Scientist: The target is the bacterial Activator of Hsp90 ATPase-like protein.

Target sequence: MGKIEHEVWIDAAPERIYELLRSAEGISTWWDQQTKVDTSEGVVFEHSPGPEHGVVQFLVLESQPALIRWKCISKHPPDVPASEWTGTEIQFHIGSRSTSVPATQKWAAEFPIQTVLKLKHLGWQEGAKFLPFCNFAWAAVLTNLTKRAVGGDA

Starting binder: MKSLVEKIKEDFPQKSDEELKEIIKERFAGKYTASFLIRPDGIYLKLTIKDEKGEKVEGEWKITDEDIEEIREILR

Folding the sequences together gives this model.
């Protein structure tokens, strides 16, 4: 099975990252517009990347401060990248790291922690046509998440 | 000024340019995928490469927009 994995170091608290990932409103600030729909199978985030792409549906399997798991349950025509997402799982692992900054620096003793966010997008078919494209797309999207987390906490 | 292949070659001087390009292709489209490390100072490409003894070594190289275009050319 193919996978996409990225690791992001963010100068923001893990709680801030969780808030940006746990709700459709939060996700919409750094990614495409999303809405929450309650269904008999659970909470679904409907992701709308634009009128030509259709709606991608993520069933929320788990949403905890350290771990968010989504399953893509929508289906798409084979000529769009989302067609390869059906049945895959997207995971956000939210942790922290200590910086290797000497104690004499302003924030080393008081703010020694960066958020470490790990994205895993699992369950890709071998040789998936859109996996390389989506790999780059995730990096761009996660860069926007970083900018929102740092710049949005006035 | 150094291309991405030239940067990687500094850490793996026994690999030819063609071998490194094939490794990049394999990691982006094969059984394994390339990983990005997004840091406050920039984006890094992370790959697992075999050295001359066949041992797996992970390398990290800071990448630019030009390096991203080089990867796209390699993947064509």
């Amino acid at each position: 099975m193919g996978k996409i994995e990225h690791e992001v170091w963010i100068d923001a608290a893990p709680e801030r990252i969780y808030e940006l990932l746990r709700s459709a409103e939060g996700i919409s600030t750094w990614w495409d517009q999303q809405t929450k729909v309650d269904t008999s199978e659970g909470v679904v985030f409907e992701h709308s990347p634009g009128p030509e792409h259709g709606v991608v549906q993520f069933l929320v399997l788990e949403s905890q401060p350290a771990l968010i798991r989504w399953k893509c349950i929508s289906k798409h025509p084979p000529d769009v990248p989302a067609s390869e997402w059906t049945g895959t799982e997207i995971q956000f692992h939210i942790g922290s790291r200590s910086t290797s900054v000497p104690a004499t620096q302003k924030w080393a003793a008081e703010f020694p922690i960066q958020t470490v966010l790990k994205l895993k997008h699992l369950g890709w078919q071998e040789g998936a046509k859109f996996l390389p494209f989506c790999n780059f797309a995730w990096a761009a999207v996660l860069t926007n998440l970083t900018k929102r987390a740092v710049g949005g906490d006035a | 000024m150094k291309s991405l292949v030239e940067k990687i070659k500094e850490d793996f001087p026994q690999k030819s340019d063609e071998e490194l390009k094939e490794i990049i292709k394999e990691r982006f489209a094969g059984k394994y995928t390339a990983s990005f490390l997004i840091r406050p100072d920039g984006i890094y490409l992370k790959l697992t490469i075999k050295d001359e003894k066949g041992e797996k070594v992970e390398g990290e190289w800071k990448i630019t927009d030009e390096d991203i275009e080089e990867i796209r050319e390699i993947l064509r």

Colleague: Every structure and binding outcome here comes from computation rather than experiment.

Scientist: What does T33D do to the binder?

Colleague: Predicted affinity is essentially unchanged. On the binder's first strand, Thr33 rests against target Lys3, whereas aspartate only grazes target Glu5. Binder Ala34 loses its backbone hydrogen bond to target Asn135, but binder Phe28 now meets that residue, perhaps compensating. The starting design remains the baseline.

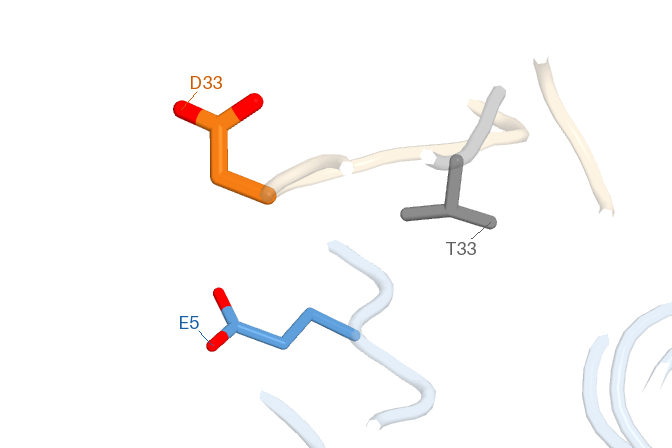
T33D near target Glu5, with the old binder overlaid on the new pose, the old side chain gray, the new orange and target residues blue. The close-ups each come from a single predicted structure, whose polar contacts are dashed; the text follows the consensus of the predictions, so the two can differ.

Scientist: And A34P, S35A, I38V and R39F together?

Colleague: Predicted affinity decreases sharply, and the binder cannot be placed reliably. All four lie on the strand that pairs with the target's. Proline lacks a backbone NH, and alanine lacks the hydroxyl with which Ser35 bonds to target Glu5's backbone. Either could hurt, but neither is isolated.

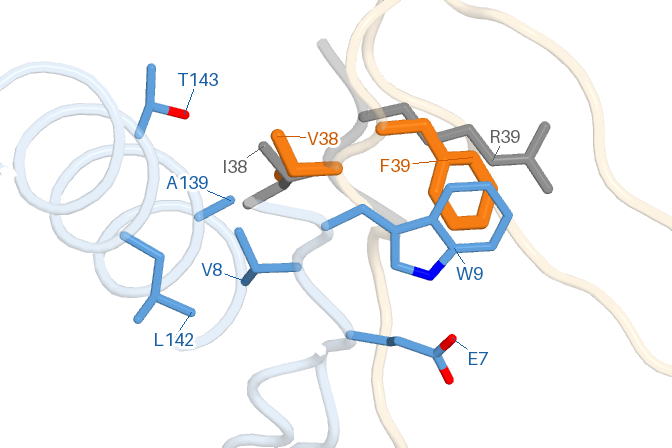
I38V and R39F overlaid on the earlier pose, beside target Glu7, Val8, Trp9, Ala139, Leu142 and Thr143.

Scientist: How does F36Y fare?

Colleague: It underperforms in silico, with no dependable pose. Binder Phe36 nestles among target His6, Phe136 and Ala139. Tyrosine's added hydroxyl may lack room or a polar partner there.

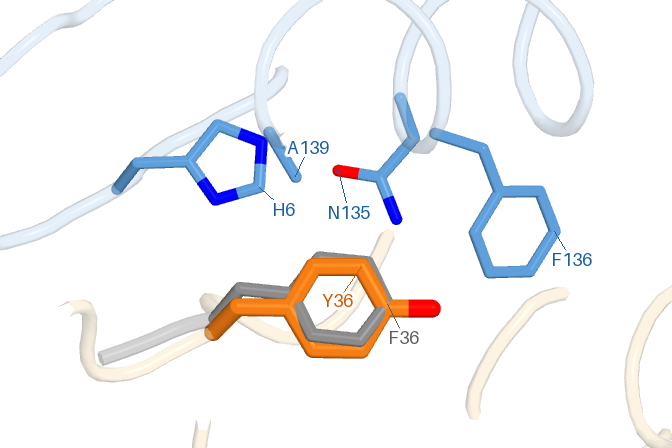
F36Y with target His6, Asn135, Phe136 and Ala139.

Scientist: What about A34V, L37I, I43A and I71L?

Colleague: That candidate is a poorer predicted binder, and its placement is uncertain. In the baseline, Ala34 bonds to target Asn135, Leu37 lies against target Glu7 and Trp9, Ile43 skims target Thr143, and Ile71 meets target Phe136. The mutations stay nonpolar, so shape may matter, but the culprit is unclear.

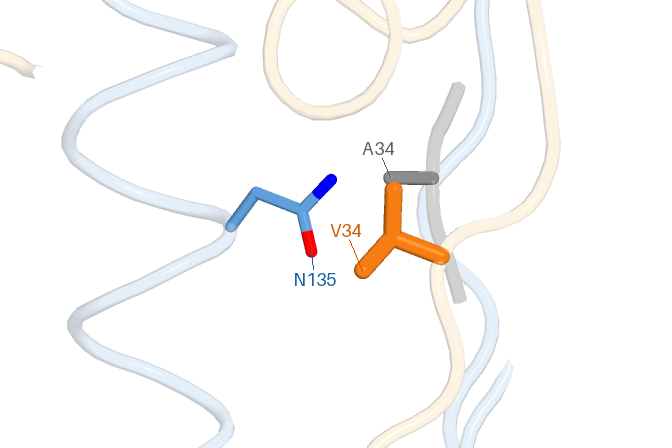
A34V beside target Asn135.

Scientist: And I68L?

Colleague: Predicted affinity increases substantially, making this the baseline. Both side chains reach from the binder's third helix to target Phe136, while binder Phe28 gains contact with target Pro132 and Asn135. Leucine branches farther from the backbone and generally suits helices better, which may help this face settle.

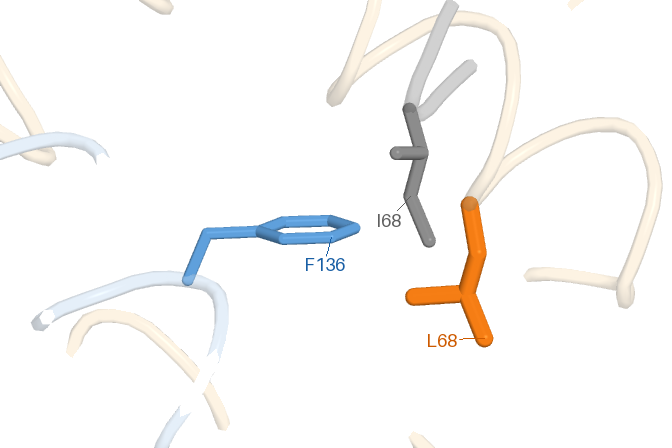
I68L next to target Phe136.

Scientist: What happens with R27N?

Colleague: It outperforms the baseline in silico by a wide margin and is carried forward. Arg27, on the binder's second helix, only brushes target Asn135, and asparagine makes no lasting contact. Binder Thr33 picks up target Lys3, while binder Ile38 and Pro40 lose target Leu142 and Asp11, respectively. These shifts don't explain the gain.

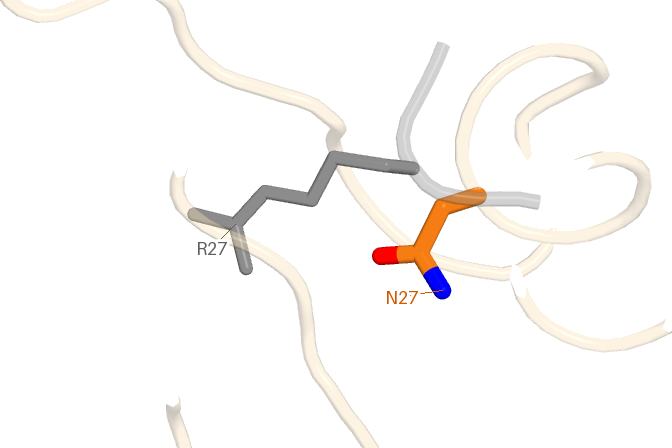
R27N, with no target residue near enough to draw.

Scientist: How about F36I?

Colleague: It is a much poorer predicted binder. Isoleucine keeps target Ala139 but loses the packing with His6 and Phe136 and the backbone bonds to His6 and Glu7. Binder Ala34 and Ser35 lose their hydrogen bonds too, and binder Phe28 bonds to target Asn135 instead. The aromatic ring seems to hold the strand in place.

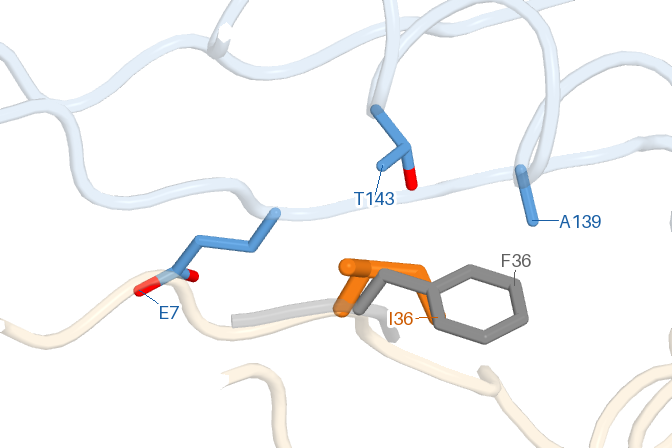
F36I with target Glu7, Ala139 and Thr143, the old binder overlaid on the new pose.

Scientist: What does K56E do?

Colleague: Predicted affinity holds level, so the baseline stays. Neither residue at this spot on the binder's third strand engages the target, which probably explains why reversing the charge matters little.

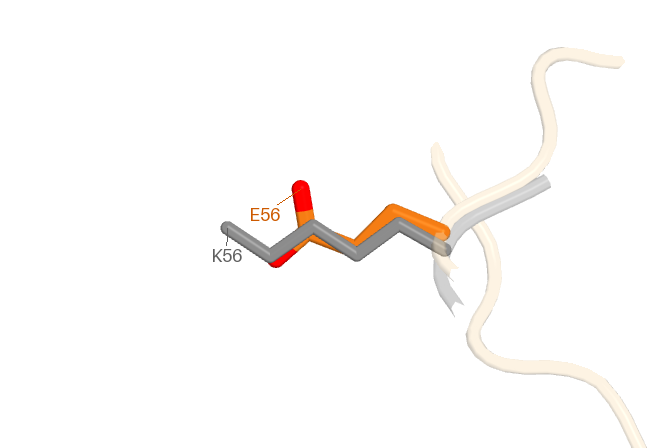
K56E, with no target residue within drawing range.

Scientist: And T33L?

Colleague: It matches the baseline in silico and isn't kept. Leucine extends threonine's contact with target Lys3 to Ile4 and Glu5, while binder Arg72 loses target Phe136. Touching more residues brings no net gain here.

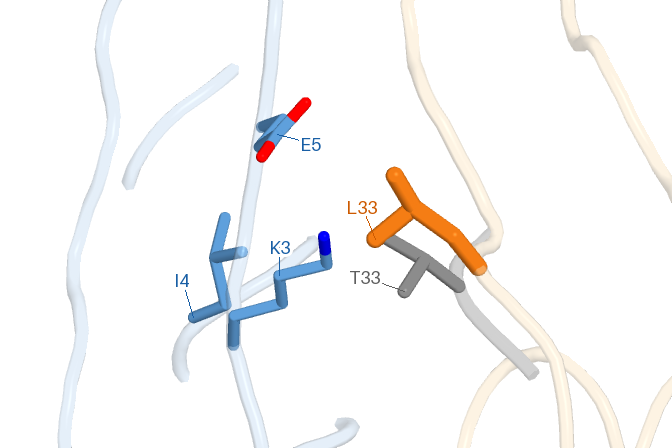
T33L alongside target Lys3, Ile4 and Glu5.

Scientist: What comes of S35H?

Colleague: Predicted affinity decreases steeply. Histidine leans against target Glu5 but loses serine's hydrogen bond to its backbone. Target Asn135 again trades its bond with binder Ala34 for one with Phe28. A small hydroxyl probably fits beside the paired strands where a ring cannot.

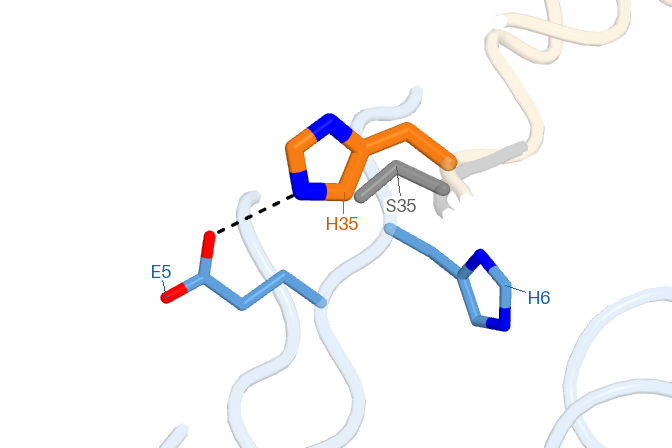
S35H with target Glu5 and His6.

Scientist: And D41E?

Colleague: It is an equivalent predicted binder, leaving the baseline in place. This binder loop residue keeps its charge and has no persistent target contact at either length.

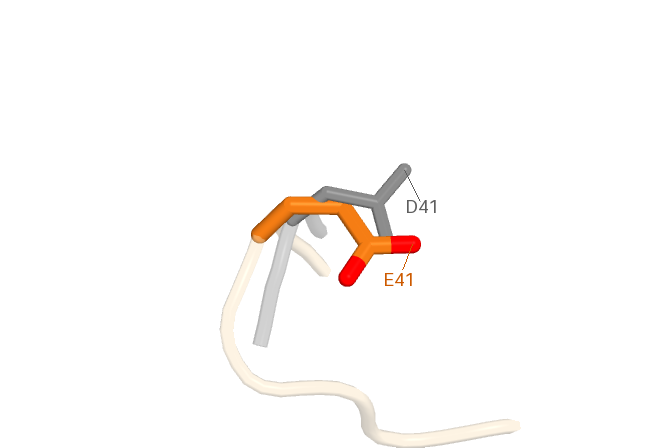
D41E, with no target residue close enough to show.

Scientist: How do I8A, F36I, I38E and R72E fare together?

Colleague: They underperform badly in silico, without a trustworthy pose. F36I is already damaging alone. I38E also puts a charge where isoleucine meets the nonpolar target Val8 and Ala139, and R72E alters a contact with target Phe136. Binder Ile8 lies off the interface. Their separate costs are unknown.

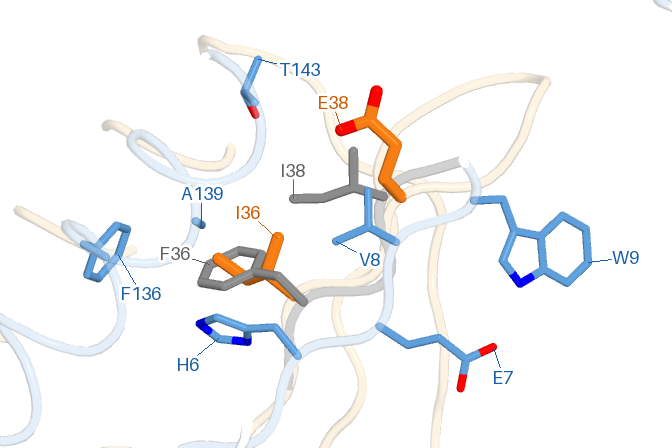
F36I and I38E overlaid on the earlier pose, among target His6, Glu7, Val8, Trp9, Phe136, Ala139 and Thr143.

Scientist: What about G30A, A34E, L68A and R72E?

Colleague: Predicted affinity decreases greatly, and no convincing pose emerges. Binder Gly30 sits in a loop at the fringe of target Leu131. A34E adds bulk and charge near target Asn135, while L68A and R72E shorten side chains facing target Phe136. Any of these might contribute.

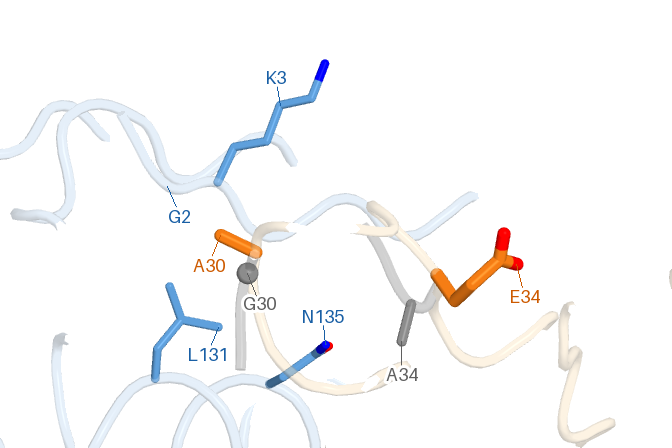
A34E and G30A with target Gly2, Lys3, Leu131 and Asn135.

Scientist: And T33L, D41E, K50P and I63L?

Colleague: This is a better predicted binder and becomes the baseline. Leu33 reaches target Glu5 as well as Lys3, the other three stay clear of the target, and binder Phe28 and Leu75 lose target Phe136. T33L and D41E are each neutral alone, so the gain may come from K50P on the second strand, I63L in a loop, or the combination. The contacts don't settle it.

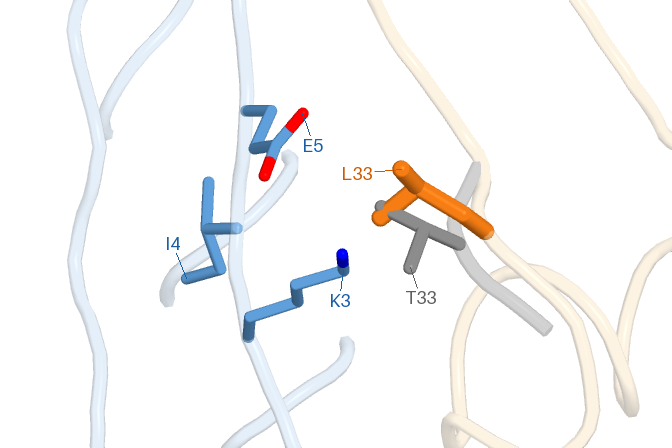
T33L beside target Lys3, Ile4 and Glu5.

Scientist: What do A29D, F36I, R39G and L68I give?

Colleague: A far poorer predicted binder. Ile36 touches target Phe136 and Ala139 but loses His6 and the backbone pairing with Glu7, and the hydrogen bonds of binder Ala34 and Ser35 vanish. Gly39 gives up target Trp9. Asp29, like alanine, only skirts target Leu131 and Pro132. Ile68 still meets target Phe136 but undoes an earlier gain. The pattern resembles F36I alone, though blame may be shared.

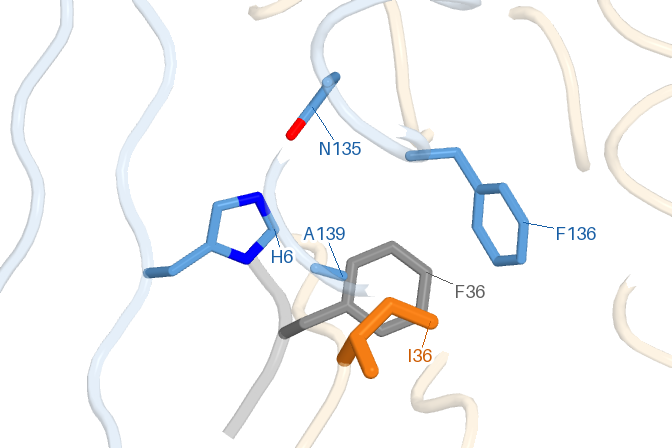
F36I with target His6, Asn135, Phe136 and Ala139.

Scientist: And R72I?

Colleague: Predicted affinity barely moves, so the baseline stands. Both residues lie against target Phe136 from the binder's third helix, suggesting that a hydrocarbon surface serves without the charge.

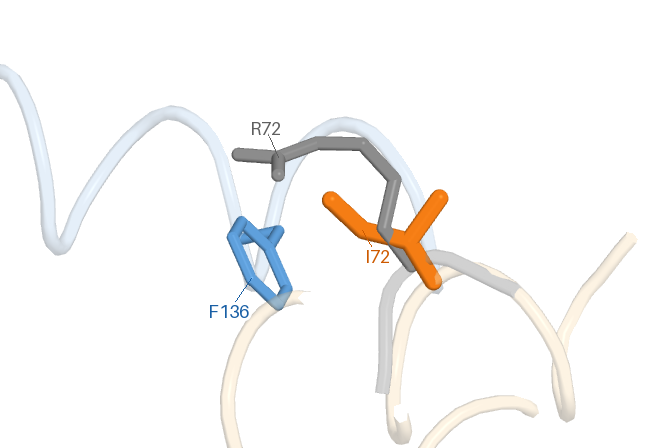
R72I against target Phe136.

Scientist: Which design comes out best?

Colleague: The one carrying R27N, T33L, D41E, K50P, I63L and I68L. It is a far better predicted binder than the start, with a confidently modelled interface.

Final binder: MKSLVEKIKEDFPQKSDEELKEIIKENFAGKYLASFLIRPEGIYLKLTIPDEKGEKVEGEWKLTDEDLEEIREILR

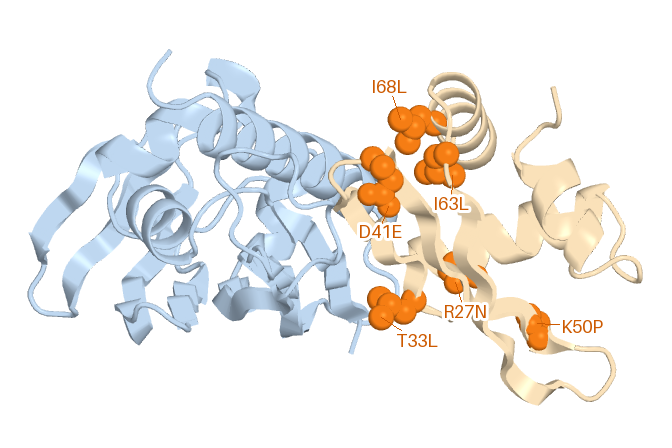
The final complex, target pale blue and binder pale orange, with side chains that differ from the start as orange spheres.

Scientist: So what does this target want from a binder?

Colleague: The predictions favor a strand that pairs, through the backbones of binder Phe36 and Ile38, with target Glu7 and Trp9. Position 36 does best as phenylalanine, among target His6, Phe136 and Ala139, and position 35 as serine, bonding to target Glu5's backbone. The best design also keeps a small Ala34 by target Asn135, a nonpolar Ile38 against target Val8 and Ala139, and Arg39 and Pro40 on target Trp9, though these are never varied alone.

The binder's helices supply the rest: Leu68, Ile71 and Arg72 meet target Phe136, and Phe28 and Leu75 meet target Pro132. Leucine is preferred over isoleucine at 68, and asparagine over arginine at 27, while 33, 41, 56 and 72 tolerate the single mutations tried. The predictions argue against tyrosine or isoleucine at 36, histidine at 35, and changing several residues of the pairing strand at once.